# Antibody replacements against the ubiquitin-like domain of ubiquilin

The surface covered by this antibody Fv is made largely of loops, with parts of neighboring strands and helices, and it mixes charged side chains with hydrophobic ones. It belongs to the target, the ubiquitin-like domain of ubiquilin from Dictyostelium discoideum.

Target sequence: VKINIKSSTDNKFDVDVELGITVADFKKVIATKCSIPADQQRIIYSGRILKDHQTLDEIKIQDGHTVHLVKGAAPP

Starting design: VH: QVQLVQSGAEVKKPGASVKVSCKAFGYISTNSDTHWVRQAPGQGLEWVGWIYPKSGHTRYAQKFQGRVTMTRDTSISTAYMELSRLRSDDTAVYYCAREDLDVIPYDYSWGQGTMVTVSS VL: DIQMTQSPSSVSASVGDRVTIACQASQYYSDFVNWYQQRPGKAPQLLIYAASNLQSGVPSRFSGSGSGTDFTLTINSLQPEDFATYYCQQEGDYYLTFGGGTKLEIK

Backbone model:
């Protein structure tokens, strides 16, 4: 499915992913399309920061939905 | 709407292990994390780690890597935290806290706490 | 690890006073910083989530603000039930970090 990415540092774009993937893997796909490495991505959907262990199915993201992308510090 | 009941107080000697349980009652969402947080007497809150009961995935604070194991038994809605090679500075109240990942605003439910005393 | 530094560590105040508690992250992680109240012998209770949002059932005299690495809890017109310990907490996508706490005592 296509998920729209609205980034504070890059232009808007989309990615095509299966909804069974984890947020951690979703960040890796996003990193192929923008300048923010996966470990510096914070993804916001429905007022929550998404947890790496969740799948997109569990979060209930659907085709054509939009997530917000913010750059933060790399983890230690 | 969820209530967390923890196992009773424990007294342990240095070098031993302790396993604390946290049983959930009421409405239980599968999309939740169970956190463990401890508090030494007169001290602040310290995050130990979390378990995602749906998958069994865990994340531990660096301080506890290699000494803590978190597990769950979903058939009885119970999470466990086991801490090994205990020392006197592990004396604390250990809380479980459930973060419902579907609710905004956040709805954290806390257990009553389990006192673990480590003394020689 | 991200460290959350609270100040002051304790404060004495009177009923009716305005109190401000600060929390500083050692580096920027996200603006998802929560505030908790803990009364003696009780588990913590959430007051503020995502820096500035008031949890349901929390009196409007509590407010949160801040972004980046600097966050603030403000209590206007202190009430007797507000004398407790307050913690900030950095919420992340795989880590949680608590501040050291601020004990609010009656003067």
């Amino acid at each position: 499915v296509k998920i729209n990415i609205k980034s504070s540092t890059d232009n808007k774009f989309d990615v095509d992913v299966e909804l069974g993937i984890t947020v951690a893997d979703f960040k890796k796909v996003i990193a192929t399309k923008c300048s923010i490495p996966a470990d510096q991505q914070r993804i916001i959907y429905s007022g929550r920061i998404l947890k790496d262990h969740q799948t997109l199915d569990e979060i209930k993201i659907q085709d054509g939905h939009t997530v917000h992308l913010v750059k933060g510090a790399a983890p230690p | 709407q969820v209530q967390l009941v923890q196992s009773g107080a424990e007294v342990k000697k240095p070098g031993a292990s302790v396993k604390v349980s946290c049983k959930a009652f009421g409405y239980i969402s599968t999309n939740s994390d169970t956190h463990w947080v401890r508090q030494a007497p007169g001290q602040g809150l310290e995050w130990v780690g979390w378990i995602y009961p749906k998958s069994g995935h865990t994340r531990y604070a660096q301080k506890f890597q290699g000494r803590v194991t978190m597990t769950r038994d979903t058939s009885i809605s119970t999470a466990y935290m086991e801490l090994s090679r205990l020392r006197s500075d592990d004396t604390a109240v250990y809380y479980c806290a459930r973060e419902d990942l579907d609710v905004i605003p956040y709805d954290y439910s806390w257990g009553q706490g389990t006192m673990v005393t480590v003394s020689s | 690890d991200i460290q959350m530094t609270q100040s002051p560590s304790s404060v004495s105040a009177s009923v009716g006073d305005r109190v401000t508690i600060a929390c500083q992250a050692s580096q920027y992680y996200s603006d998802f910083v929560n505030w908790y109240q803990q009364r003696p012998g009780k588990a913590p209770q959430l007051l503020i989530y995502a820096a500035s949002n008031l949890q349901s059932g929390v009196p409007s005299r509590f407010s949160g603000s801040g972004s980046g690495t600097d966050f603030t809890l403000t209590i206007n017109s202190l009430q007797p039930e507000d004398f407790a310990t307050y913690y900030c907490q950095q919420e992340g996508d795989y880590y949680l970090t608590f501040g050291g706490g601020t004990k609010l005592e009656i003067k």

All structures and binding effects described here come from computation, not from experiments. Each mutant is built on and compared with the incumbent, the best design so far. Antibody residues are marked VH or VL and numbered sequentially along each chain; unmarked residues belong to the target.

## VH Y52L and VH L101F

Problem: VH Y52 in CDR-H2 lies against target H53 and E58 and hydrogen-bonds to E58. VH L101 in CDR-H3 touches K51 and Q54. What happens when they become leucine and phenylalanine, respectively?

Solution: The predicted effect is strongly negative, and the starting design stays. No reliable pose emerges. Leucine cannot supply the tyrosine's hydrogen bond, and phenylalanine may crowd its site, but either replacement could be responsible.

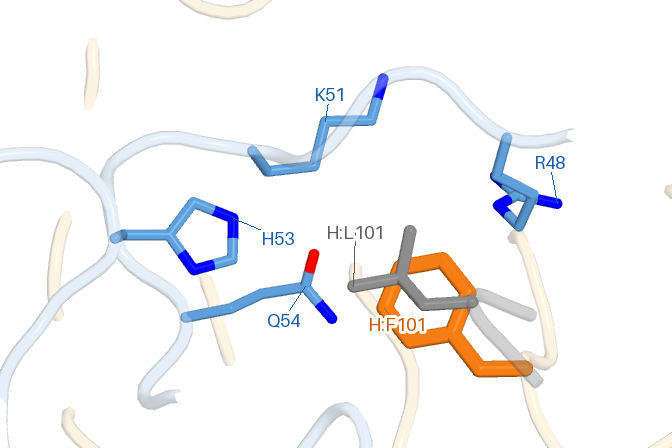
VH L101F is overlaid on the earlier pose, with the old side chain in gray, the new one in orange, and target R48, K51, H53 and Q54 in blue. Here and below, any dashes link polar atoms that lie close in one sampled model; a bond that most other predictions lack is treated as absent in the text.

## VH L101F and VH I104E

Problem: Within CDR-H3, VH L101 rests on target K51 and Q54, and VH I104 on R48. How does a mutant fare with phenylalanine at the first position and glutamate at the second?

Solution: It is disfavored by the calculation and set aside. The model cannot place it confidently, so nothing supports a salt bridge from the glutamate to R48. Lost nonpolar contact or the bulkier ring may explain the decline.

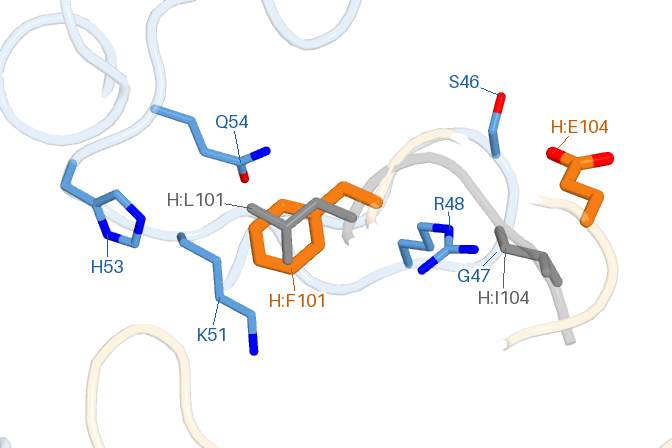
VH L101F and VH I104E are shown with target G47, R48, K51 and Q54.

## VH Y52R

Problem: VH Y52 contacts target H53 and hydrogen-bonds to the acidic E58. What does a positively charged arginine do here?

Solution: This mutant is much less likely to bind, by the model, and is dropped. Its bound position is uncertain. Charge complementarity apparently cannot substitute for the fit of a flat ring with a hydroxyl at its tip.

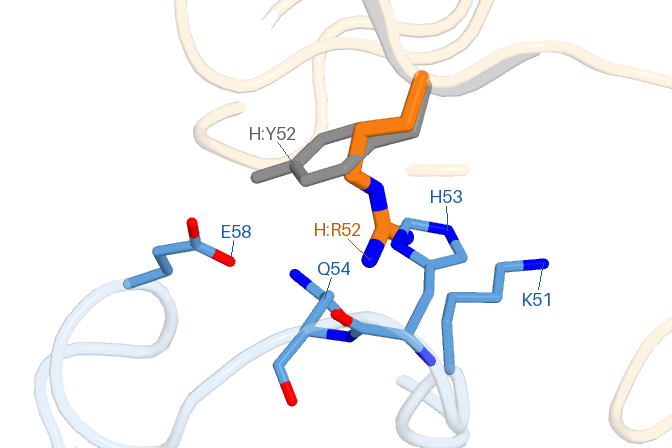
VH Y52R is laid onto the earlier pose beside target K51, H53, Q54 and E58.

## VH V103T

Problem: VH V103 in CDR-H3 makes a backbone hydrogen bond to target R48. What follows from replacing it with threonine?

Solution: The predicted effect is about neutral, and the incumbent keeps valine. Threonine makes the same bond, probably because the contact uses the main chain and the two side chains have similar branched shapes.

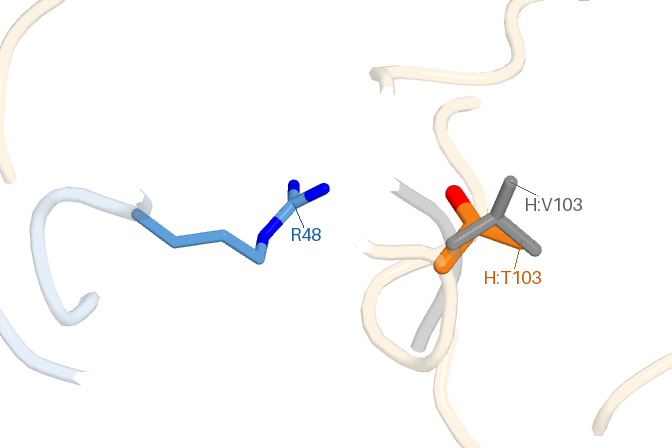
VH V103T appears next to target R48.

## VL D93P

Problem: VL D93 in CDR-L3 forms a salt bridge with target K27. It also touches D52 and shares a backbone hydrogen bond with it, bringing two negative charges close. How does proline compare?

Solution: The replacement is expected to help, and this mutant becomes the incumbent. Proline settles against R42 and I49. Elsewhere, VH W50 gains contact with K51, while VH K54 loses its packing against E58 but retains the salt bridge. Relief of charge repulsion and new nonpolar contact plausibly outweigh the lost pairing with K27.

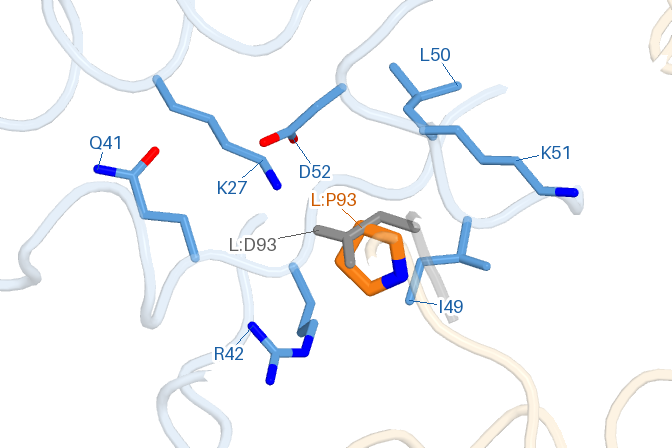
VL D93P is shown among target K27, R42, I49 and D52.

## VL F32I

Problem: VL F32 in CDR-L1 covers target I44, G47, R48 and I49. What is the effect of isoleucine, another hydrophobic residue?

Solution: The calculation strongly disfavors it, so phenylalanine stays. No dependable complex is predicted. A shorter, branched side chain probably cannot span the patch that the ring covers.

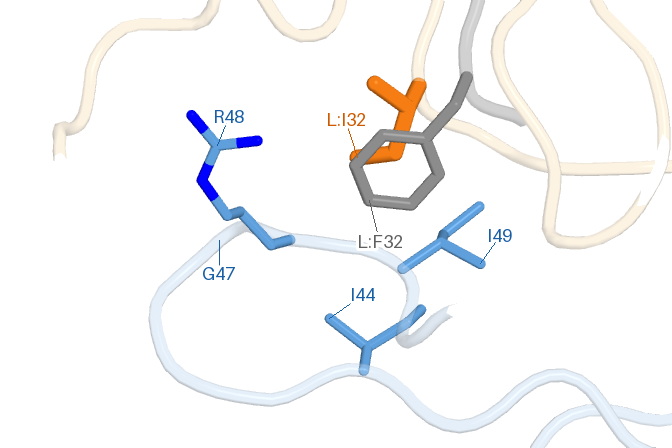
VL F32I faces target I44, G47, R48 and I49.

## VH K54D

Problem: VH K54 in CDR-H2 forms a salt bridge with target E58. What happens with aspartate in its place?

Solution: The replacement is expected to hurt badly and is not kept. Although the model finds no convincing pose, the chemistry suggests a reason: an attraction to E58 becomes a repulsion.

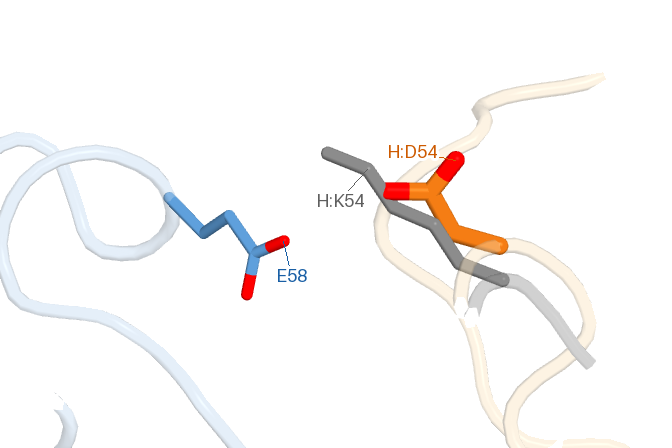
VH K54D is drawn with target E58.

## VH Y106E and VL F32D

Problem: VH Y106 in CDR-H3 leans on target R48, which VL F32 also contacts along with I44, G47 and I49. What if glutamate and aspartate, respectively, replace these rings around the arginine?

Solution: The predicted effect is sharply negative, leaving the incumbent in place. The mutant has no trustworthy pose. Both aromatic surfaces are gone, and burying an acid beside two isoleucines is probably costly, though the two contributions cannot be separated.

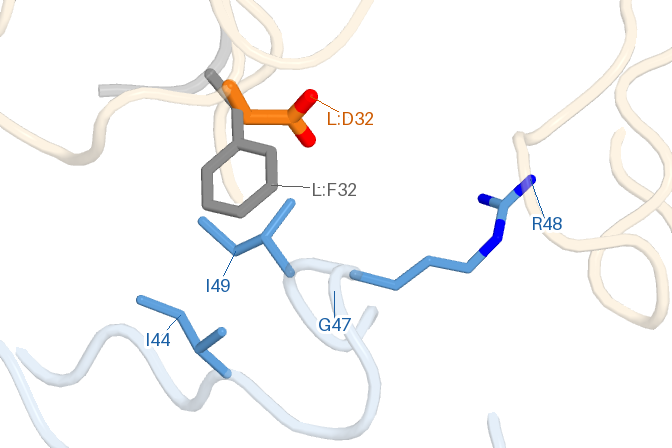
VL F32D is superimposed on the earlier pose near target I44, G47, R48 and I49.

## VL F32L

Problem: VL F32 lies across target I44 and the loop from G47 to I49. How does leucine, which branches farther from the backbone than isoleucine, perform here?

Solution: By the model, this mutant is far less likely to bind, and it is discarded. Its placement is unresolved. With both aliphatic replacements faring poorly, the patch seems to need the breadth of a ring as well as hydrophobicity.

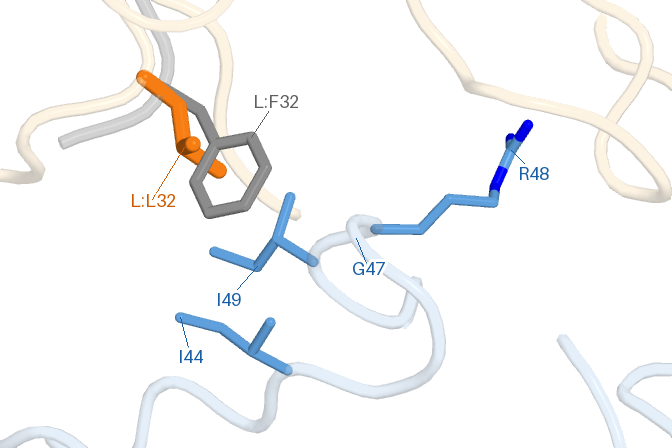
VL F32L is shown against target I44, G47, R48 and I49.

## VH I104Y and VL Y94N

Problem: In the incumbent, VH I104 touches target G47 and R48. VL Y94 in CDR-L3 hydrogen-bonds to K27 and contacts D52 and P75. What comes of tyrosine at the VH position and asparagine at the VL position?

Solution: The pair is favored by the calculation, and both replacements carry forward. VH Y104 only grazes S46 and G47, while VL N94 touches D52 and hydrogen-bonds to it. New packing also appears between VH D33 and H53, VH K54 and E58, and VL E91 and I49. The gain may reflect a better overall fit and cannot be assigned to either replacement.

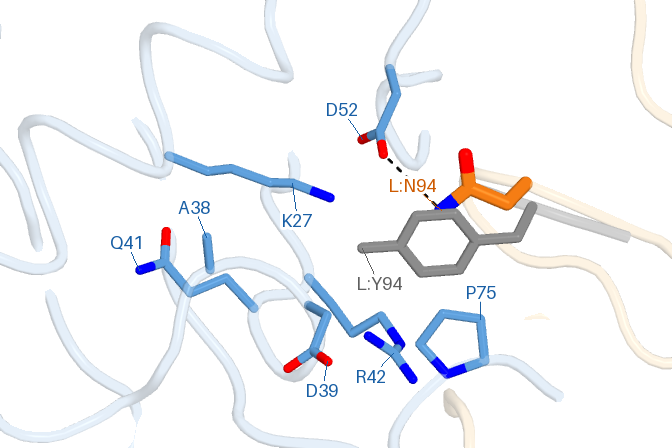
VL Y94N appears with target K27, D39, R42, D52 and P75.

## VL P93T

Problem: VL P93 now rests against target R42 and I49 and shares a backbone hydrogen bond with D52. What does threonine do at this position?

Solution: It has a large negative predicted effect, so proline remains. Threonine retains only the I49 contact. VH W50 also loses its packing with K51, and VL Y28 with K71. These scattered losses suggest that proline's rigidity holds CDR-L3 in a shape that helps seat both chains.

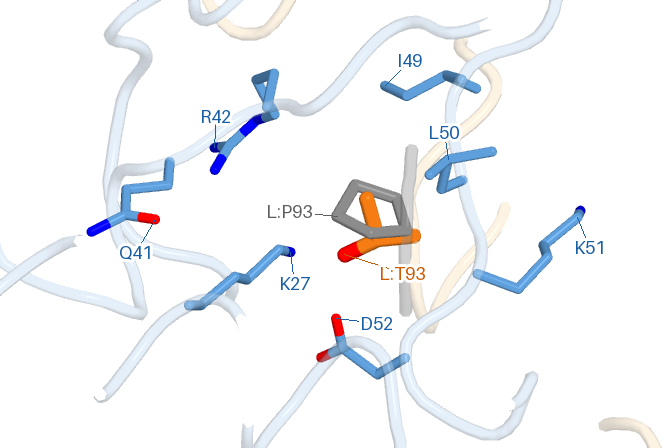
VL P93T is surrounded by target R42, I49, K51 and D52.

## VH H57K and VL N94Y

Problem: VH H57 in CDR-H2 just brushes target H53, and VL N94 touches and hydrogen-bonds to D52. What happens when the first becomes lysine and the second returns to tyrosine?

Solution: The combination is heavily disfavored by the calculation and is not adopted. VH K57 only skims T22 and H53. VL Y94 hydrogen-bonds to the D39 backbone and contacts D52 and P75. Meanwhile, K51 loses a salt bridge with VH D33 and packing with VH W50, and I49 loses contact with VL E91. Those losses may explain the result, but which replacement causes them is unclear.

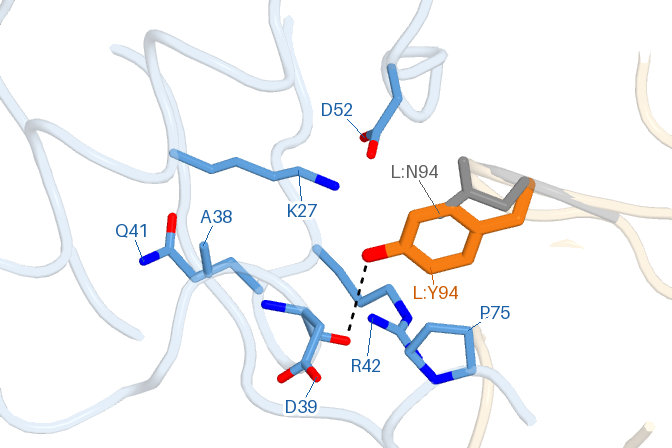
VL N94Y is shown near target K27, D39, D52 and P75.

## VH H35W and VL Y95L

Problem: VH H35 in CDR-H1 scarcely reaches target K51, while VL Y95 in CDR-L3 lies against P75 and P76. How do tryptophan at the first site and leucine at the second fare?

Solution: Together they are expected to hurt greatly, and the incumbent stands. Neither new residue keeps a consistent contact with the target. VL E91 gains a salt bridge with K51, but VH W50 loses its packing there. Aromatic rings stack well on prolines, so removing the tyrosine may be costly; the bulky tryptophan could also disturb its neighbors.

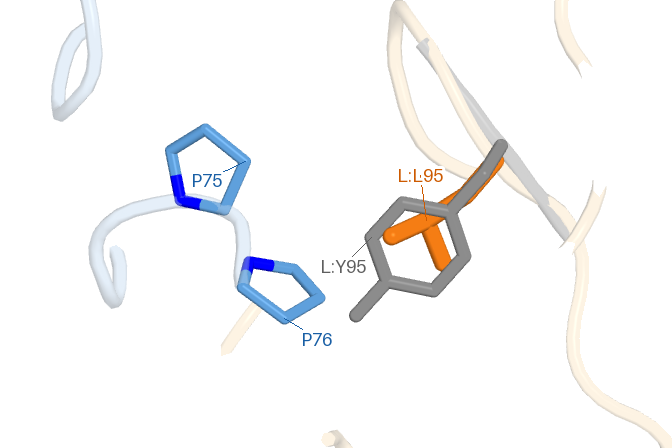
VL Y95L is drawn with target P75 and P76.

## VL N94Y and VL Y95W

Problem: VL N94 touches and hydrogen-bonds to target D52, and its neighbor VL Y95 contacts P75 and P76. What if they become tyrosine and tryptophan, respectively?

Solution: This mutant is more likely to bind, by the model, and takes over as the incumbent. Both rings meet P75, and VL W95 also reaches R42. Framework residue VL I2 joins them at P75 and VL E91 gains a salt bridge with K51, although VL Y29 loses its packing against R42. A broader aromatic surface around the proline is a plausible reason. Since VL N94Y also occurs in a disfavored pair, its own contribution remains uncertain.

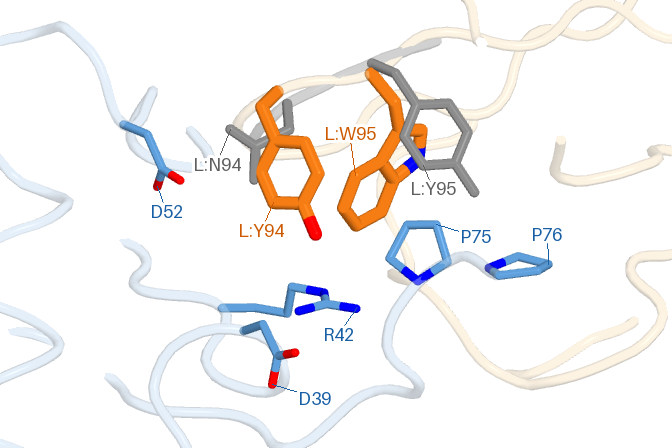
VL N94Y and VL Y95W appear with target D39, R42, D52, P75 and P76.

## VL Y28M

Problem: VL Y28 in CDR-L1 lies along target V70, K71 and G72, and its backbone hydrogen-bonds to that of A73. How does methionine compare?

Solution: The predicted effect is strongly negative, and tyrosine is retained. The model yields no clear binding arrangement. A narrow, flexible side chain probably supports this stretch less well than a ring does, which could also loosen the backbone pairing.

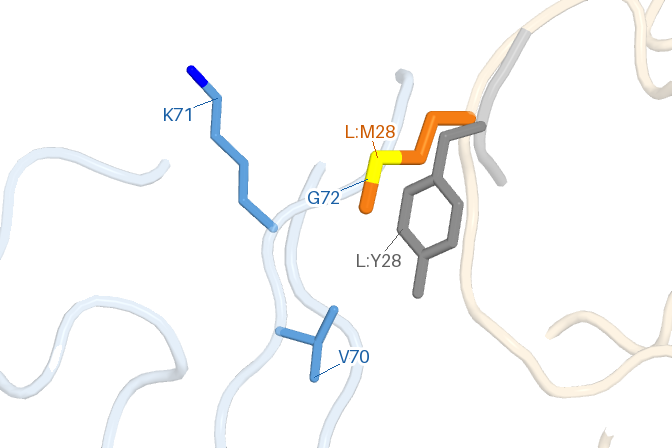
VL Y28M is shown alongside target V70, K71 and G72.

## VH E99R and VH Y104P

Problem: In CDR-H3, VH E99 forms a salt bridge with target R48, and VH Y104 now rests on G47 and R48. What follows from arginine at the first position and proline at the second?

Solution: Binding becomes far less likely, by the model, and neither replacement is kept. No pose is predicted with confidence. The new arginine could repel R48, while proline removes a ring contact and may distort the loop. Either could account for the decline.

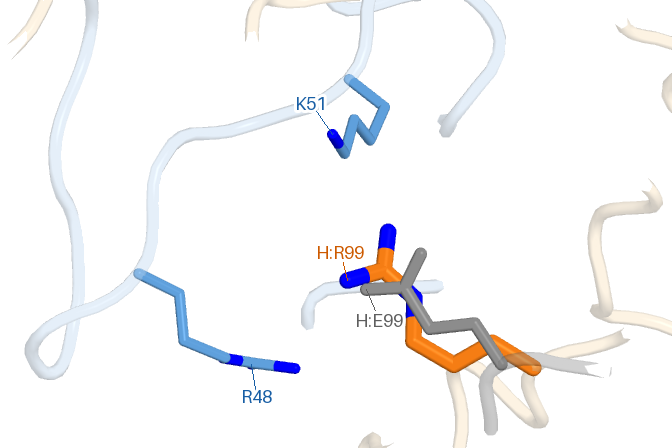
VH E99R is shown with target R48 and K51.

## VH K54N and VL W95T

Problem: VH K54 lies against target E58 and pairs with its charge, while VL W95 contacts R42 and P75. What happens with asparagine and threonine in their respective places?

Solution: The calculation strongly disfavors this mutant, so the incumbent is unchanged. Its contacts cannot be read reliably. Asparagine lacks the charge for a salt bridge and threonine offers little surface, so two separate parts of the interface probably suffer at once.

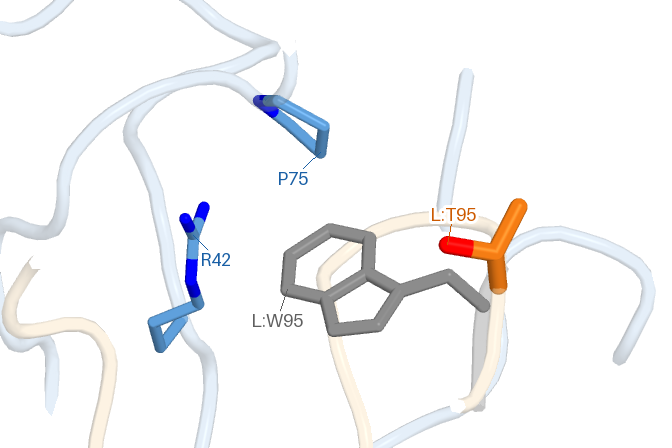
VL W95T is overlaid on the earlier pose beside target R42 and P75.

## VL Y94D and VL W95P

Problem: VL Y94 and VL W95 both touch target P75, and the tryptophan also meets R42. What is the effect of changing them to aspartate and proline, respectively?

Solution: The pair is expected to hurt severely and is left behind. The model does not settle on a complex. Losing both rings probably uncovers P75, and a second proline close to VL P93 may reshape CDR-L3.

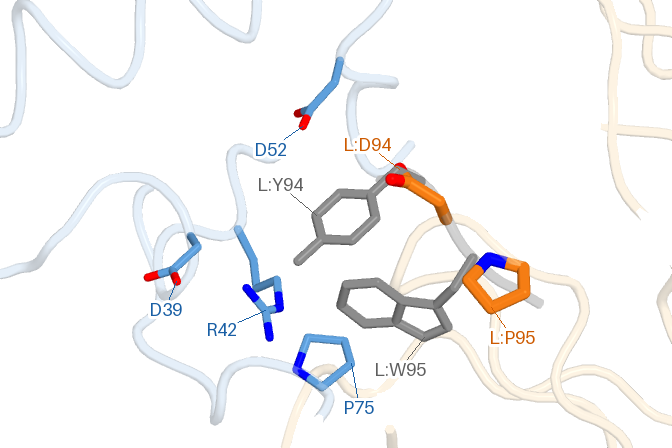
VL Y94D and VL W95P are laid onto the earlier pose with target D39, R42, D52 and P75.

## The best design: VH I104Y, VL D93P and VL Y95W

The best of the series is the incumbent produced by VL N94Y and VL Y95W. Because VL position 94 is back to its starting tyrosine, the net replacements are VH I104Y, VL D93P and VL Y95W. The calculation strongly favors this design over the start and predicts its interface with confidence.

Final design: VH: QVQLVQSGAEVKKPGASVKVSCKAFGYISTNSDTHWVRQAPGQGLEWVGWIYPKSGHTRYAQKFQGRVTMTRDTSISTAYMELSRLRSDDTAVYYCAREDLDVYPYDYSWGQGTMVTVSS VL: DIQMTQSPSSVSASVGDRVTIACQASQYYSDFVNWYQQRPGKAPQLLIYAASNLQSGVPSRFSGSGSGTDFTLTINSLQPEDFATYYCQQEGPYWLTFGGGTKLEIK

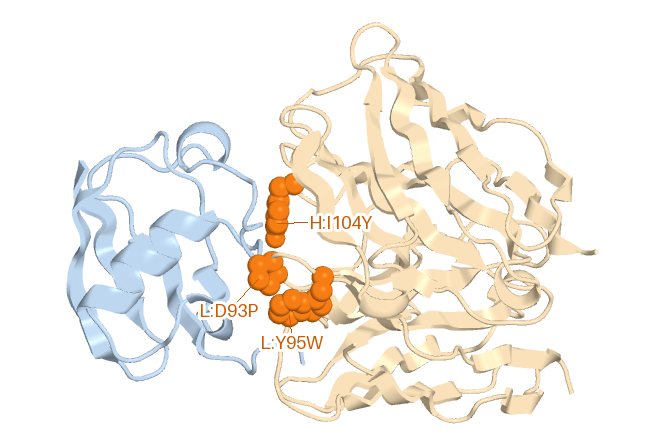
The whole final complex shows the target in pale blue, the binder in pale orange, and the side chains that differ from the start as orange spheres.

## What does this target want from a binder?

The predictions favor aromatic side chains at several separate sites. Single replacements give the clearest evidence for VL F32 over target I44 and G47 to I49, for VL Y28 along V70 to G72, and for VH Y52 against H53 and E58. Paired replacements suggest, less directly, that rings also suit VL positions 94 and 95 around P75, and VH positions 104 and 106 beside R48.

Around those rings, the model favors matched charges. The best-supported pairing is VH K54 with target E58. The final interface also pairs VH E99 with R48, VH D102 with K60 and VL E91 with K51, though none of these is tested alone. At VL position 93, near R42 and D52, proline is preferred to both aspartate and threonine. VH position 103, which contacts the target through its backbone in the starting design, accepts valine or threonine there.

The predictions argue against reversing the charge of a salt bridge, placing an acid at VL position 93 next to target D52, and trading a well-seated ring for an aliphatic or charged side chain, even when an opposite charge on the target lies nearby.